# A nanobody interface on Nematocida casein kinase II subunit beta

An isoleucine on an exposed strand marks this site on casein kinase II subunit beta from Nematocida, offering a binder both backbone hydrogen bonds and a branched side chain. All structures and binding outcomes described here are computed predictions, with no affinity measurements behind them.

Target sequence: MLVSSSEEYDTTSSDMDWIDRFVDGFTDQIILRVDQSFIDDPFNLFGISDIIKGYDKAIKAFRGEDIYIPPEISVSLYYMIHQRYILTKKGLDSMHTVISSGVYGKCPRVICNGYPFLPIGLSEVPHKSNVKLFCNNCKEIYEPRNELSQVDGCAFGSTFPNLFILMYKNLFPKKKQENQKYIPRIFGFKVVN

Starting nanobody sequence: EVQLVESGGGVVQPGGSLRLSCAASGFTLSRYSMYWYRQAAGIERELIAAILNTGFTAYVDSVKGRFTISRDNSENTMYLQMNSLRAEDTGLYYCARSEIDTRGGTRRLDLIWGQGTLVTVSS

Co-folded model of the target and the binder:
């Protein structure tokens, strides 16, 4: 699978070029450009080698070596890095901009009145499920209908929505939710067991 | 039955240290991403630290460098080592696990909580 060379390098590409091409391949900014400083710090990437086959060679390409890496490996590695990056302060701020612009869409329920979706992965590891859309108003998880359906859920993971909501409460104005047909109510009386 | 039980809270002076424990039962802790939340009086619970099932750890800025989340898979227990404690660290500390709840025919994001352990930094 790897391109043969005397130095094991792809002379036509660089780590920054691959990331730029990958991110720019989406119609909207649904995947962030991760800062090179984050990628270069081994502390940020601890444990990924246990998950990504071919990590040692692939990470060299992301750190500037001109090495060809099969797209399946490069994409999975980038998604794992992205998952961690969006939990940092800078990553959360970048996601705040993207979510506020409406890139992930809005909840379709009338009662949610256009509440913004948050991306969520149901698993932290690759090849389990695609990214889903979470509405903090109704607490439900929806299937995407756009190019997100082709994005591995591990690019976001399951931790991001809760941290993001805590950091940016102003995007999620509290609404009273009526539990009309699921919780019986009697005027003037408390419902008891 | 899935349960989380926190322990290790107490009263400590500013600059002191505590180690909190979260004992898990009914599931294998290492297969899930786990969280520490805290709640000061009159404030909503806030996520302060996470350990992903992959081993990656993340922290909010206010505790980064002072708190360390870890787990011991042989004891099915998660820990929060809290150093250089400050008065603003006072509160109830909860461990939590995410749960995708499929009851009622839709997917919902829920959290499974422990009962909490109180940390008081004498201010």
């Amino acid at each position: 699978m790897l391109v043969s060379s005397s130095e094991e390098y792809d002379t036509t590409s660089s780590d920054m070029d691959w990331i730029d091409r990958f991110v720019d391949g989406f119609t909207d900014q649904i995947i962030l450009r991760v800062d090179q400083s984050f990628i270069d710090d081994p502390f940020n990437l601890f444990g990924i080698s246990d998950i990504i086959k071919g990590y040692d060679k692939a990470i060299k390409a992301f750190r500037g070596e001109d090495i060809y890496i099969p797209p399946e490996i490069s994409v999975s590695l980038y998604y794992m890095i992205h998952q961690r990056y969006i939990l940092t302060k800078k990553g959360l701020d970048s996601m705040h901009t993207v979510i506020s612009s409406g890139v992930y869409g809005k909840c379709p329920r009338v009662i949610c009145n256009g509440y913004p979706f948050l991306p969520i992965g149901l698993s932290e590891v690759p090849h389990k499920s695609n990214v889903k859309l979470f509405c903090n108003n109704c607490k439900e998880i929806y299937e995407p209908r756009n190019e997100l359906s082709q994005v591995d859920g591990c690019a976001f993971g399951s931790t991001f929505p809760n941290l993001f909501i805590l950091m940016y409460k102003n995007l999620f104005p509290k609404k009273k939710q009526e539990n009309q047909k699921y919780i019986p109510r009697i005027f003037g009386f408390k419902v008891v067991n | 039955e899935v349960q989380l039980v926190e322990s290790g809270g107490g009263v400590v002076q500013p600059g002191g240290s505590l180690r909190l424990s979260c004992a898990a039962s009914g599931f294998t802790l290492s297969r899930y991403s786990m969280y520490w939340y805290r709640q000061a009086a009159g404030i909503e619970r806030e996520l302060i630290a996470a350990i992903l099932n992959t081993g990656f750890t993340a922290y909010v800025d206010s505790v980064k460098g002072r708190f360390t989340i870890s787990r011991d898979n042989s004891e099915n227990t998660m820990y929060l080592q809290m150093n250089s404690l400050r008065a603003e660290d006072t509160g109830l500390y909860y461990c939590a696990r995410s749960e995708i709840d499929t009851r009622g025919g839709t997917r919902r994001l829920d959290l499974i909580w422990g009962q909490g352990t109180l940390v008081t930094v004498s201010s």

Numbering is sequential along each chain and follows no antibody scheme. Substitutions are always in the nanobody, and each variant is compared with the parent, the best design up to that point.

In the starting model, CDR3 residues Arg107 and Leu109 pair their backbones with target Ile141 and Lys139, respectively. CDR1 meets target Glu124 and Thr159, CDR2 reaches target Arg84 and Leu87, and the framework lies against the target's helical Leu163 and Leu166.

## Contacts across the CDRs

Combining Y35N in CDR1 with I100N in CDR3 lowers predicted affinity. In the parent, Tyr35 rests against target Thr159 and hydrogen-bonds to it, while Ile100 covers target Leu122. Small, polar asparagines plausibly replace this packing poorly, but the variant cannot be placed reliably on the target, and the two effects are not separable.

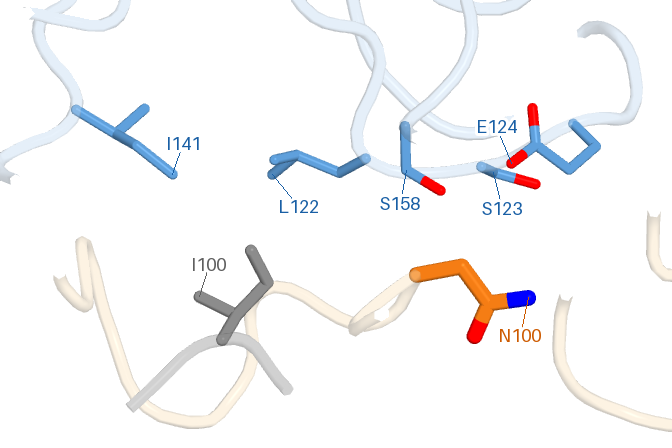
I100N is laid onto the parent's pose near target Leu122 and Ile141, with the old side chain gray, the new one orange and target residues blue. Throughout, dashed lines are the polar contacts of just the one model drawn; the text counts only contacts that most of the models share.

The variant with L52H in CDR2 and L109V in CDR3 is expected to be a weaker binder. The parent's Leu52 only grazes target Gln83 and Thr159, whereas Leu109 sits against target Ile120 and Phe134. No dependable pose emerges. Valine may be too short for that hydrophobic patch, although the histidine could also contribute.

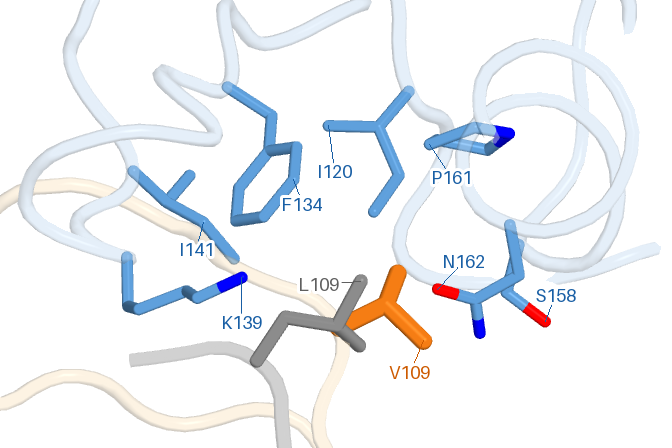
L109V is superimposed on the parent's pose beside target Ile120, Phe134 and Lys139.

With Y35R and the CDR2 substitution N53Y, predicted affinity is about unchanged. The nanobody adopts a different pose: position 35 leaves target Thr159 for a salt bridge with Asp24, and position 53 leaves target Glu124 for Trp18 and Phe22. The result says little about how either residue suits the original site, and the parent stays.

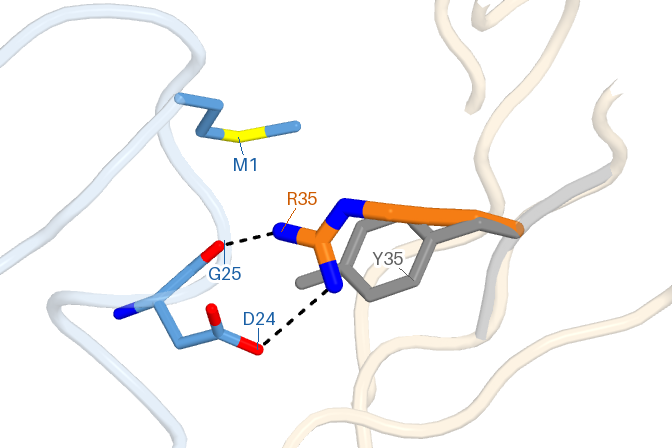
Y35R appears near target Asp24 and Gly25, with the parent laid onto the new pose.

N53D and F56H, both in CDR2, leave predicted affinity roughly level and are not kept. Packing against target Glu124 and Arg84 disappears, while a shifted pose lets binder Ser33 hydrogen-bond to target Thr159 and binder Arg108 lean on target Glu140. The old contacts may be dispensable, or the new ones may compensate.

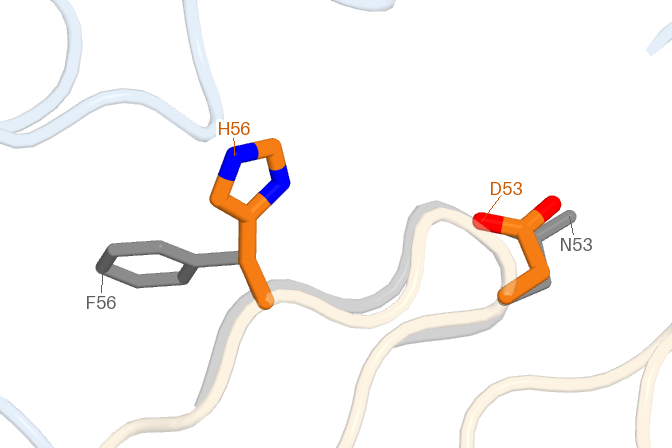
F56H and N53D are shown with the parent laid onto the new pose and no target residue close enough to draw.

## CDR3 along the target strand, with CDR1 alongside

Predicted affinity falls with R108W. The parent's arginine forms a salt bridge with target Glu140 and a hydrogen bond to the backbone of target Cys138. The variant has no reliable pose, suggesting that a rigid, uncharged indole is a poor substitute for a flexible polar side chain here.

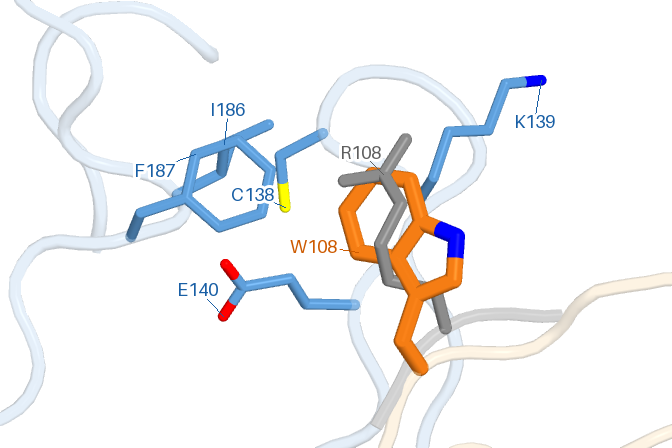
R108W is shown with target Cys138, Lys139 and Glu140.

S33P in CDR1 together with R107L raises predicted affinity greatly, and this variant becomes the parent. Binder Arg107 has a salt bridge to target Glu143 but lies near the like charge of target Lys132. Leucine keeps the backbone bond to target Ile141 and adds packing against both Ile141 and Leu122. As the pose shifts, position 33 trades a hydrogen bond with target Glu124 for packing on Thr159, and binder Val60 meets target Lys169. Hydrophobic burial and relief of repulsion are likely explanations, though neither substitution is tested alone.

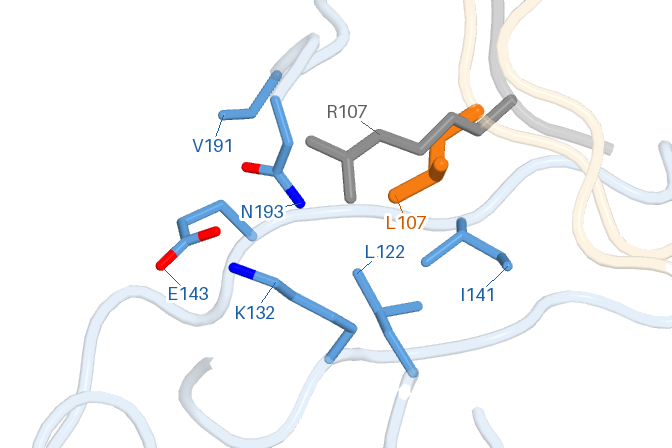
R107L is shown among target Leu122, Lys132, Ile141 and Glu143.

Y35F with R108I is expected to give a much weaker binder. The parent's Tyr35 now lies against target Asn162, whereas phenylalanine holds no lasting contact. Ile108 touches target Lys139 and Glu140 but cannot reproduce arginine's hydrogen bond or salt bridge. The pose moves and binder Val60 leaves target Lys169. Losing either polar group could be responsible.

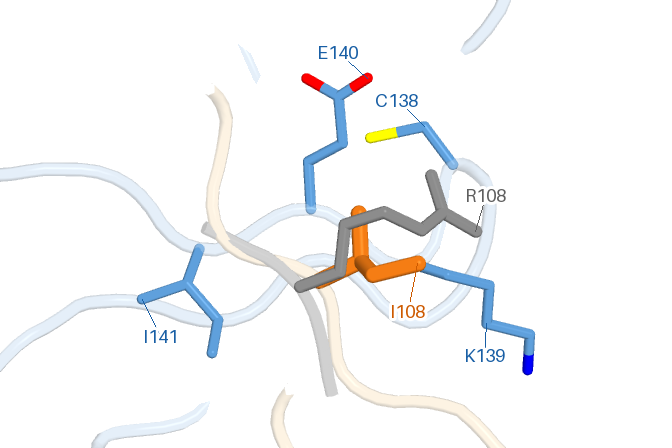
R108I lies beside target Cys138 through Ile141.

G105N in CDR3 reduces predicted affinity. Neither residue contacts the target steadily, and binder Thr106 even gains a hydrogen bond to target Glu140, so the contacts do not explain the decline. The loop may need glycine's backbone freedom.

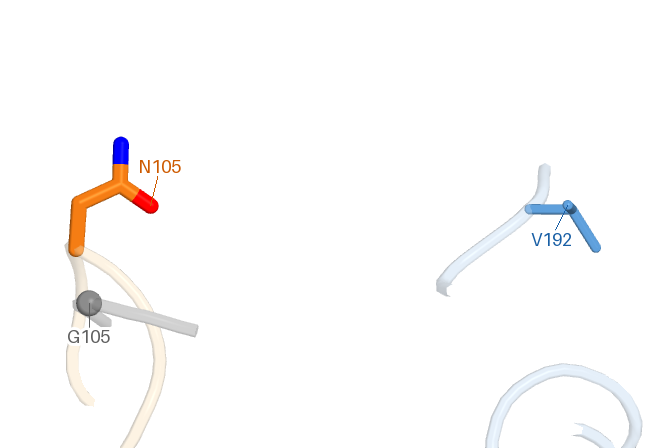
G105N is shown near target Val192.

When Y35L accompanies L107M, predicted affinity falls sharply. Methionine preserves the contacts with target Leu122 and Ile141, but Leu35 scarcely reaches target Asn162, and the shifted pose separates binder Val60 from target Lys169. This points tentatively to position 35, without excluding a cost from the more flexible methionine.

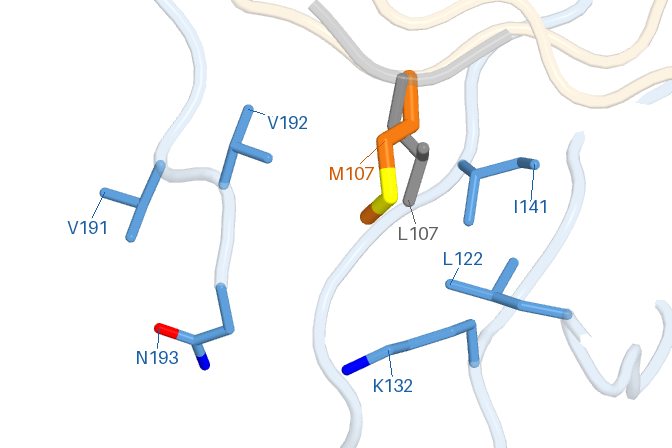
L107M is shown with target Leu122, Lys132 and Ile141.

The CDR3 variant T106I is expected to bind far more weakly. Both side chains rest on target Glu140, yet the nanobody moves. Its Pro33 slides from target Thr159 to Glu124, its Tyr35 returns from target Asn162 to Thr159, and its Val60 loses target Lys169. The cost may lie in this wider rearrangement.

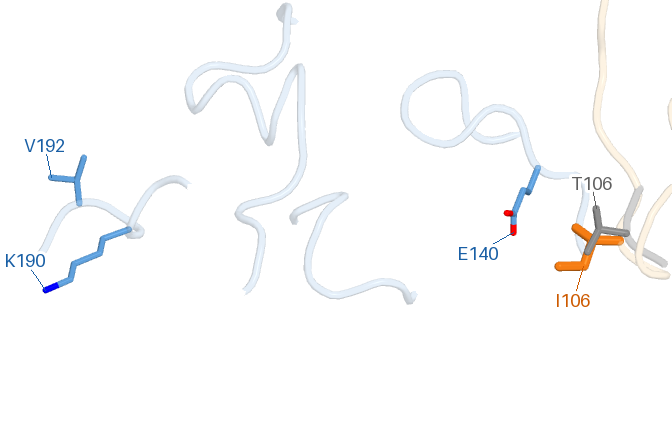
T106I appears with target Glu140, Lys190 and Val192.

Predicted affinity rises with D101V in CDR3, which is carried forward. Neither aspartate nor valine makes a persistent target contact, so direct interactions offer no explanation. Removing the charge may favor the loop's bound shape.

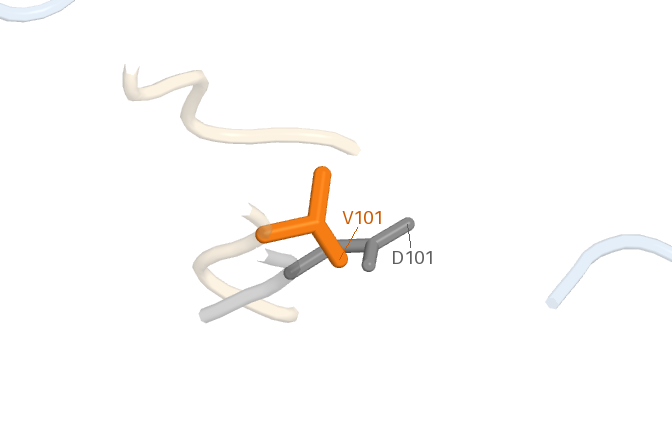
D101V is shown with no target residue near enough to draw.

## CDR2 and the helical surface

Pairing F56R with T106I makes little difference to predicted affinity, and the parent is retained. Binder Phe56 has no stable contact in this parent, while arginine hydrogen-bonds to the backbone of target Leu87. Ile106 presses more closely on target Glu140, which loses its salt bridge to binder Arg108. The earlier penalty of T106I may be offset by Arg56 or may depend on the parent.

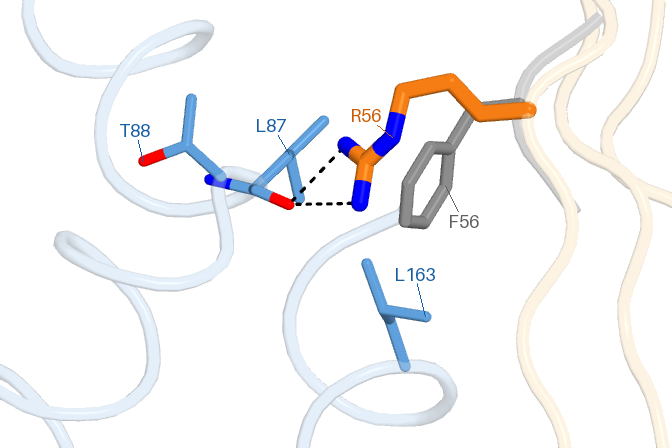
F56R is shown near target Leu87, Thr88 and Leu163.

F56L with A58Y is expected to bind about as well as the parent and is not adopted. Position 56 stays free of steady contacts. Where Ala58 only brushes the helical surface, tyrosine lies against target Leu163 and hydrogen-bonds to the backbone of target Leu87. Loss of the contact between binder Val60 and target Lys169 may cancel these gains.

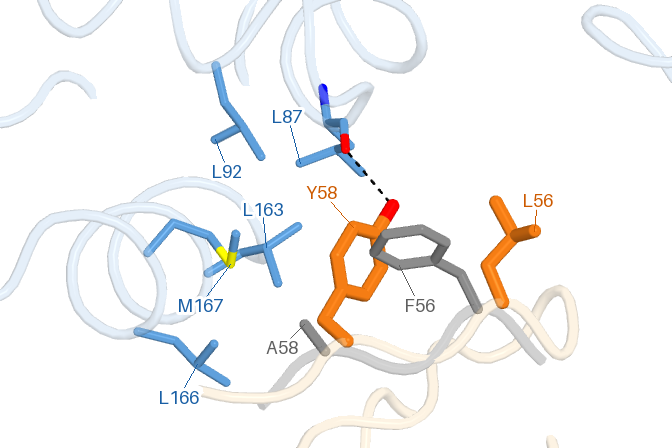
A58Y and F56L appear with target Leu87, Leu163, Leu166 and Met167.

## The hydrophobic patch beneath CDR3

L109W brings a large fall in predicted affinity. Tryptophan keeps leucine's contacts with target Ile120, Phe134 and Lys139 and also reaches Ile141 and Asn162. However, the pose shifts and binder Pro33 loses target Thr159. The bulky ring probably fits only by displacing the nanobody, so its extra contacts do not amount to a better fit.

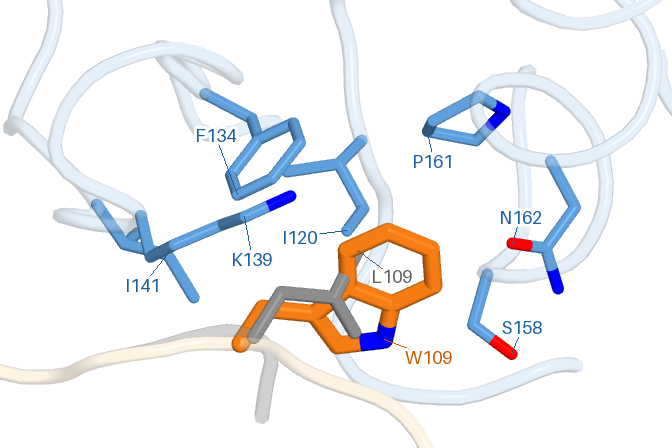
L109W is shown among target Ile120, Phe134, Ile141 and Asn162.

The E99S and L107Y variant is expected to be a weaker binder. Position 99 has no sustained contact before or after, and tyrosine retains leucine's interactions with target Leu122 and Ile141. The contacts leave the loss unexplained. Either a poorer fit of the ring or a change within CDR3 is possible.

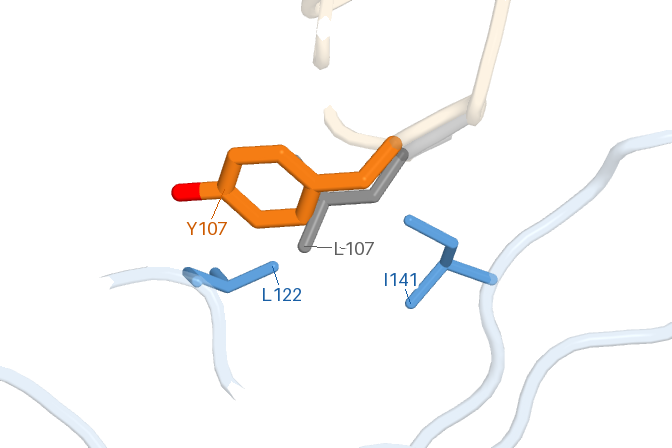
L107Y is shown beside target Leu122 and Ile141.

## Around target Asn162 and Leu166

With Y59F in CDR2 and L111Q in CDR3, predicted affinity rises, and both enter the parent. Phe59 skims target Met167 as well as the Leu166 that tyrosine brushes, while position 111 remains at the margin of target Asn162. Elsewhere, binder Ser98 gains a hydrogen bond to that asparagine, and binder Arg108 loses its salt bridge with target Glu140. The benefit may be indirect and cannot be assigned to either substitution.

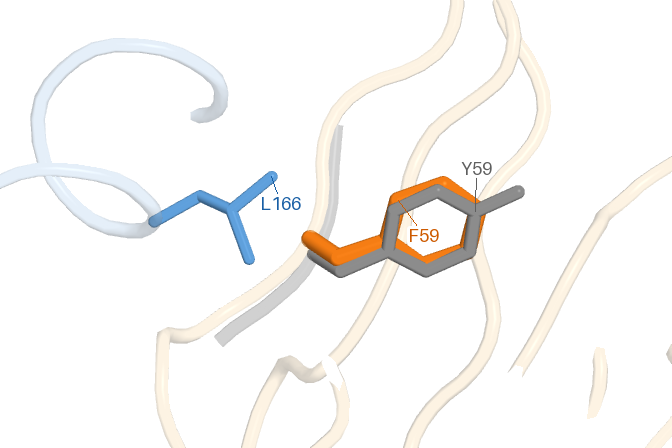
Y59F is shown next to target Leu166.

P33L combined with A50W in CDR2 lowers predicted affinity steeply. Both larger residues reach further: Leu33 adds target Leu87 and Leu163 to Thr159, and Trp50 meets target Leu163 and Met167 where alanine only grazes Leu166. The pose shifts, and although CDR3 gains contacts, binder Tyr35, Leu47 and Val60 lose interactions with target Asn162, Lys169 and Leu166, respectively. The added bulk seems to pry the framework from the helical surface.

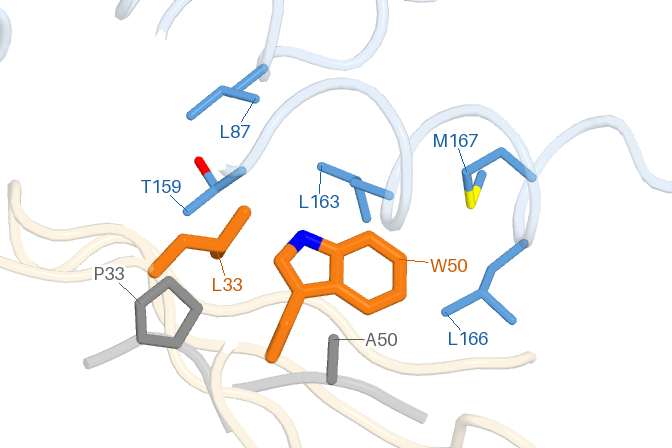
P33L and A50W appear with target Leu87, Thr159, Leu163 and Met167.

S98Y in CDR3 is expected to weaken binding. Like serine, tyrosine hydrogen-bonds to target Asn162, and it adds packing there. Binder Glu46 and Arg108 gain salt bridges to target Lys169 and Glu140, and binder Leu52 meets target Thr159. These gains do not account for the result, though accommodating the ring may strain the loop.

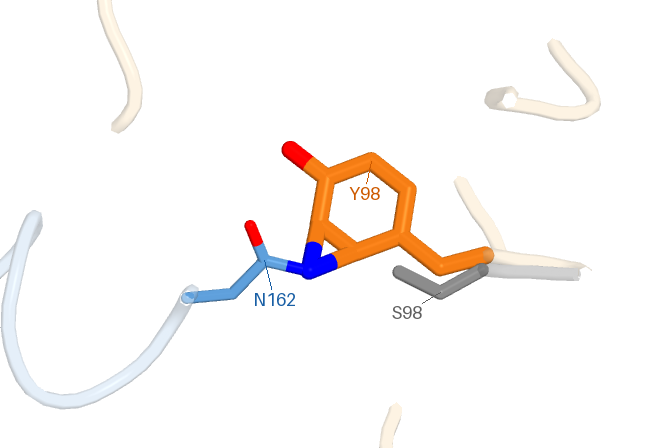
S98Y is shown beside target Asn162.

## The interface as a whole

The best design carries S33P, Y59F, D101V, R107L and L111Q. Its interface is modelled with confidence, and it is expected to be a much stronger binder than the starting nanobody.

Final nanobody sequence: EVQLVESGGGVVQPGGSLRLSCAASGFTLSRYPMYWYRQAAGIERELIAAILNTGFTAFVDSVKGRFTISRDNSENTMYLQMNSLRAEDTGLYYCARSEIVTRGGTLRLDQIWGQGTLVTVSS

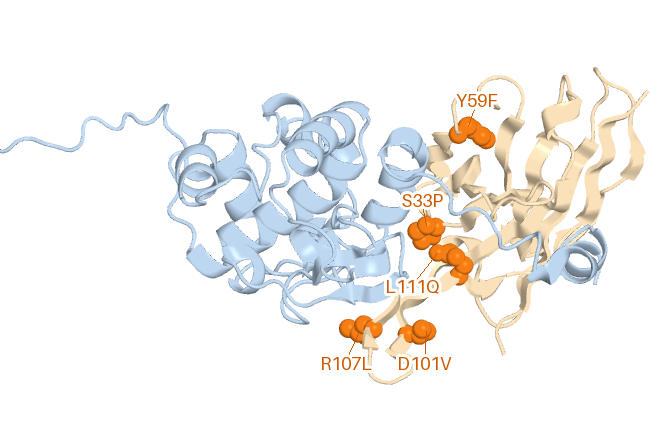
The final complex shows the target in pale blue and the binder in pale orange, with side chains that differ from the start as orange spheres.

The predictions favor a CDR3 that pairs its backbone with target Lys139 and Ile141 and covers the adjoining hydrophobic surface with medium-sized aliphatic side chains. Binder Ile100 and Leu107 serve target Leu122 and Ile141, while binder Leu109 serves target Ile120 and Phe134. Between the leucines, arginine is preferred at 108, where it bonds to the backbone of target Cys138, although its salt bridge appears dispensable. Glycine at 105 and valine at 101 are favored without steady target contact.

On the helical side, the favored arrangement puts binder Pro33 on target Thr159, and binder Tyr35 and the small, polar Ser98 on target Asn162. Framework Leu47 and Val60 lie against target Leu166 and Lys169. The preferences at 33, 35, 100 and 107 rest on paired substitutions and are less certain, and the framework positions are untested.

The predictions argue against large aromatic residues at 98, 108 and 109, and for caution with changes at 106 or added bulk at 33 and 50. Extra local contact is a poor trade when it moves the nanobody out of a pose that engages the strand and the helical surface together.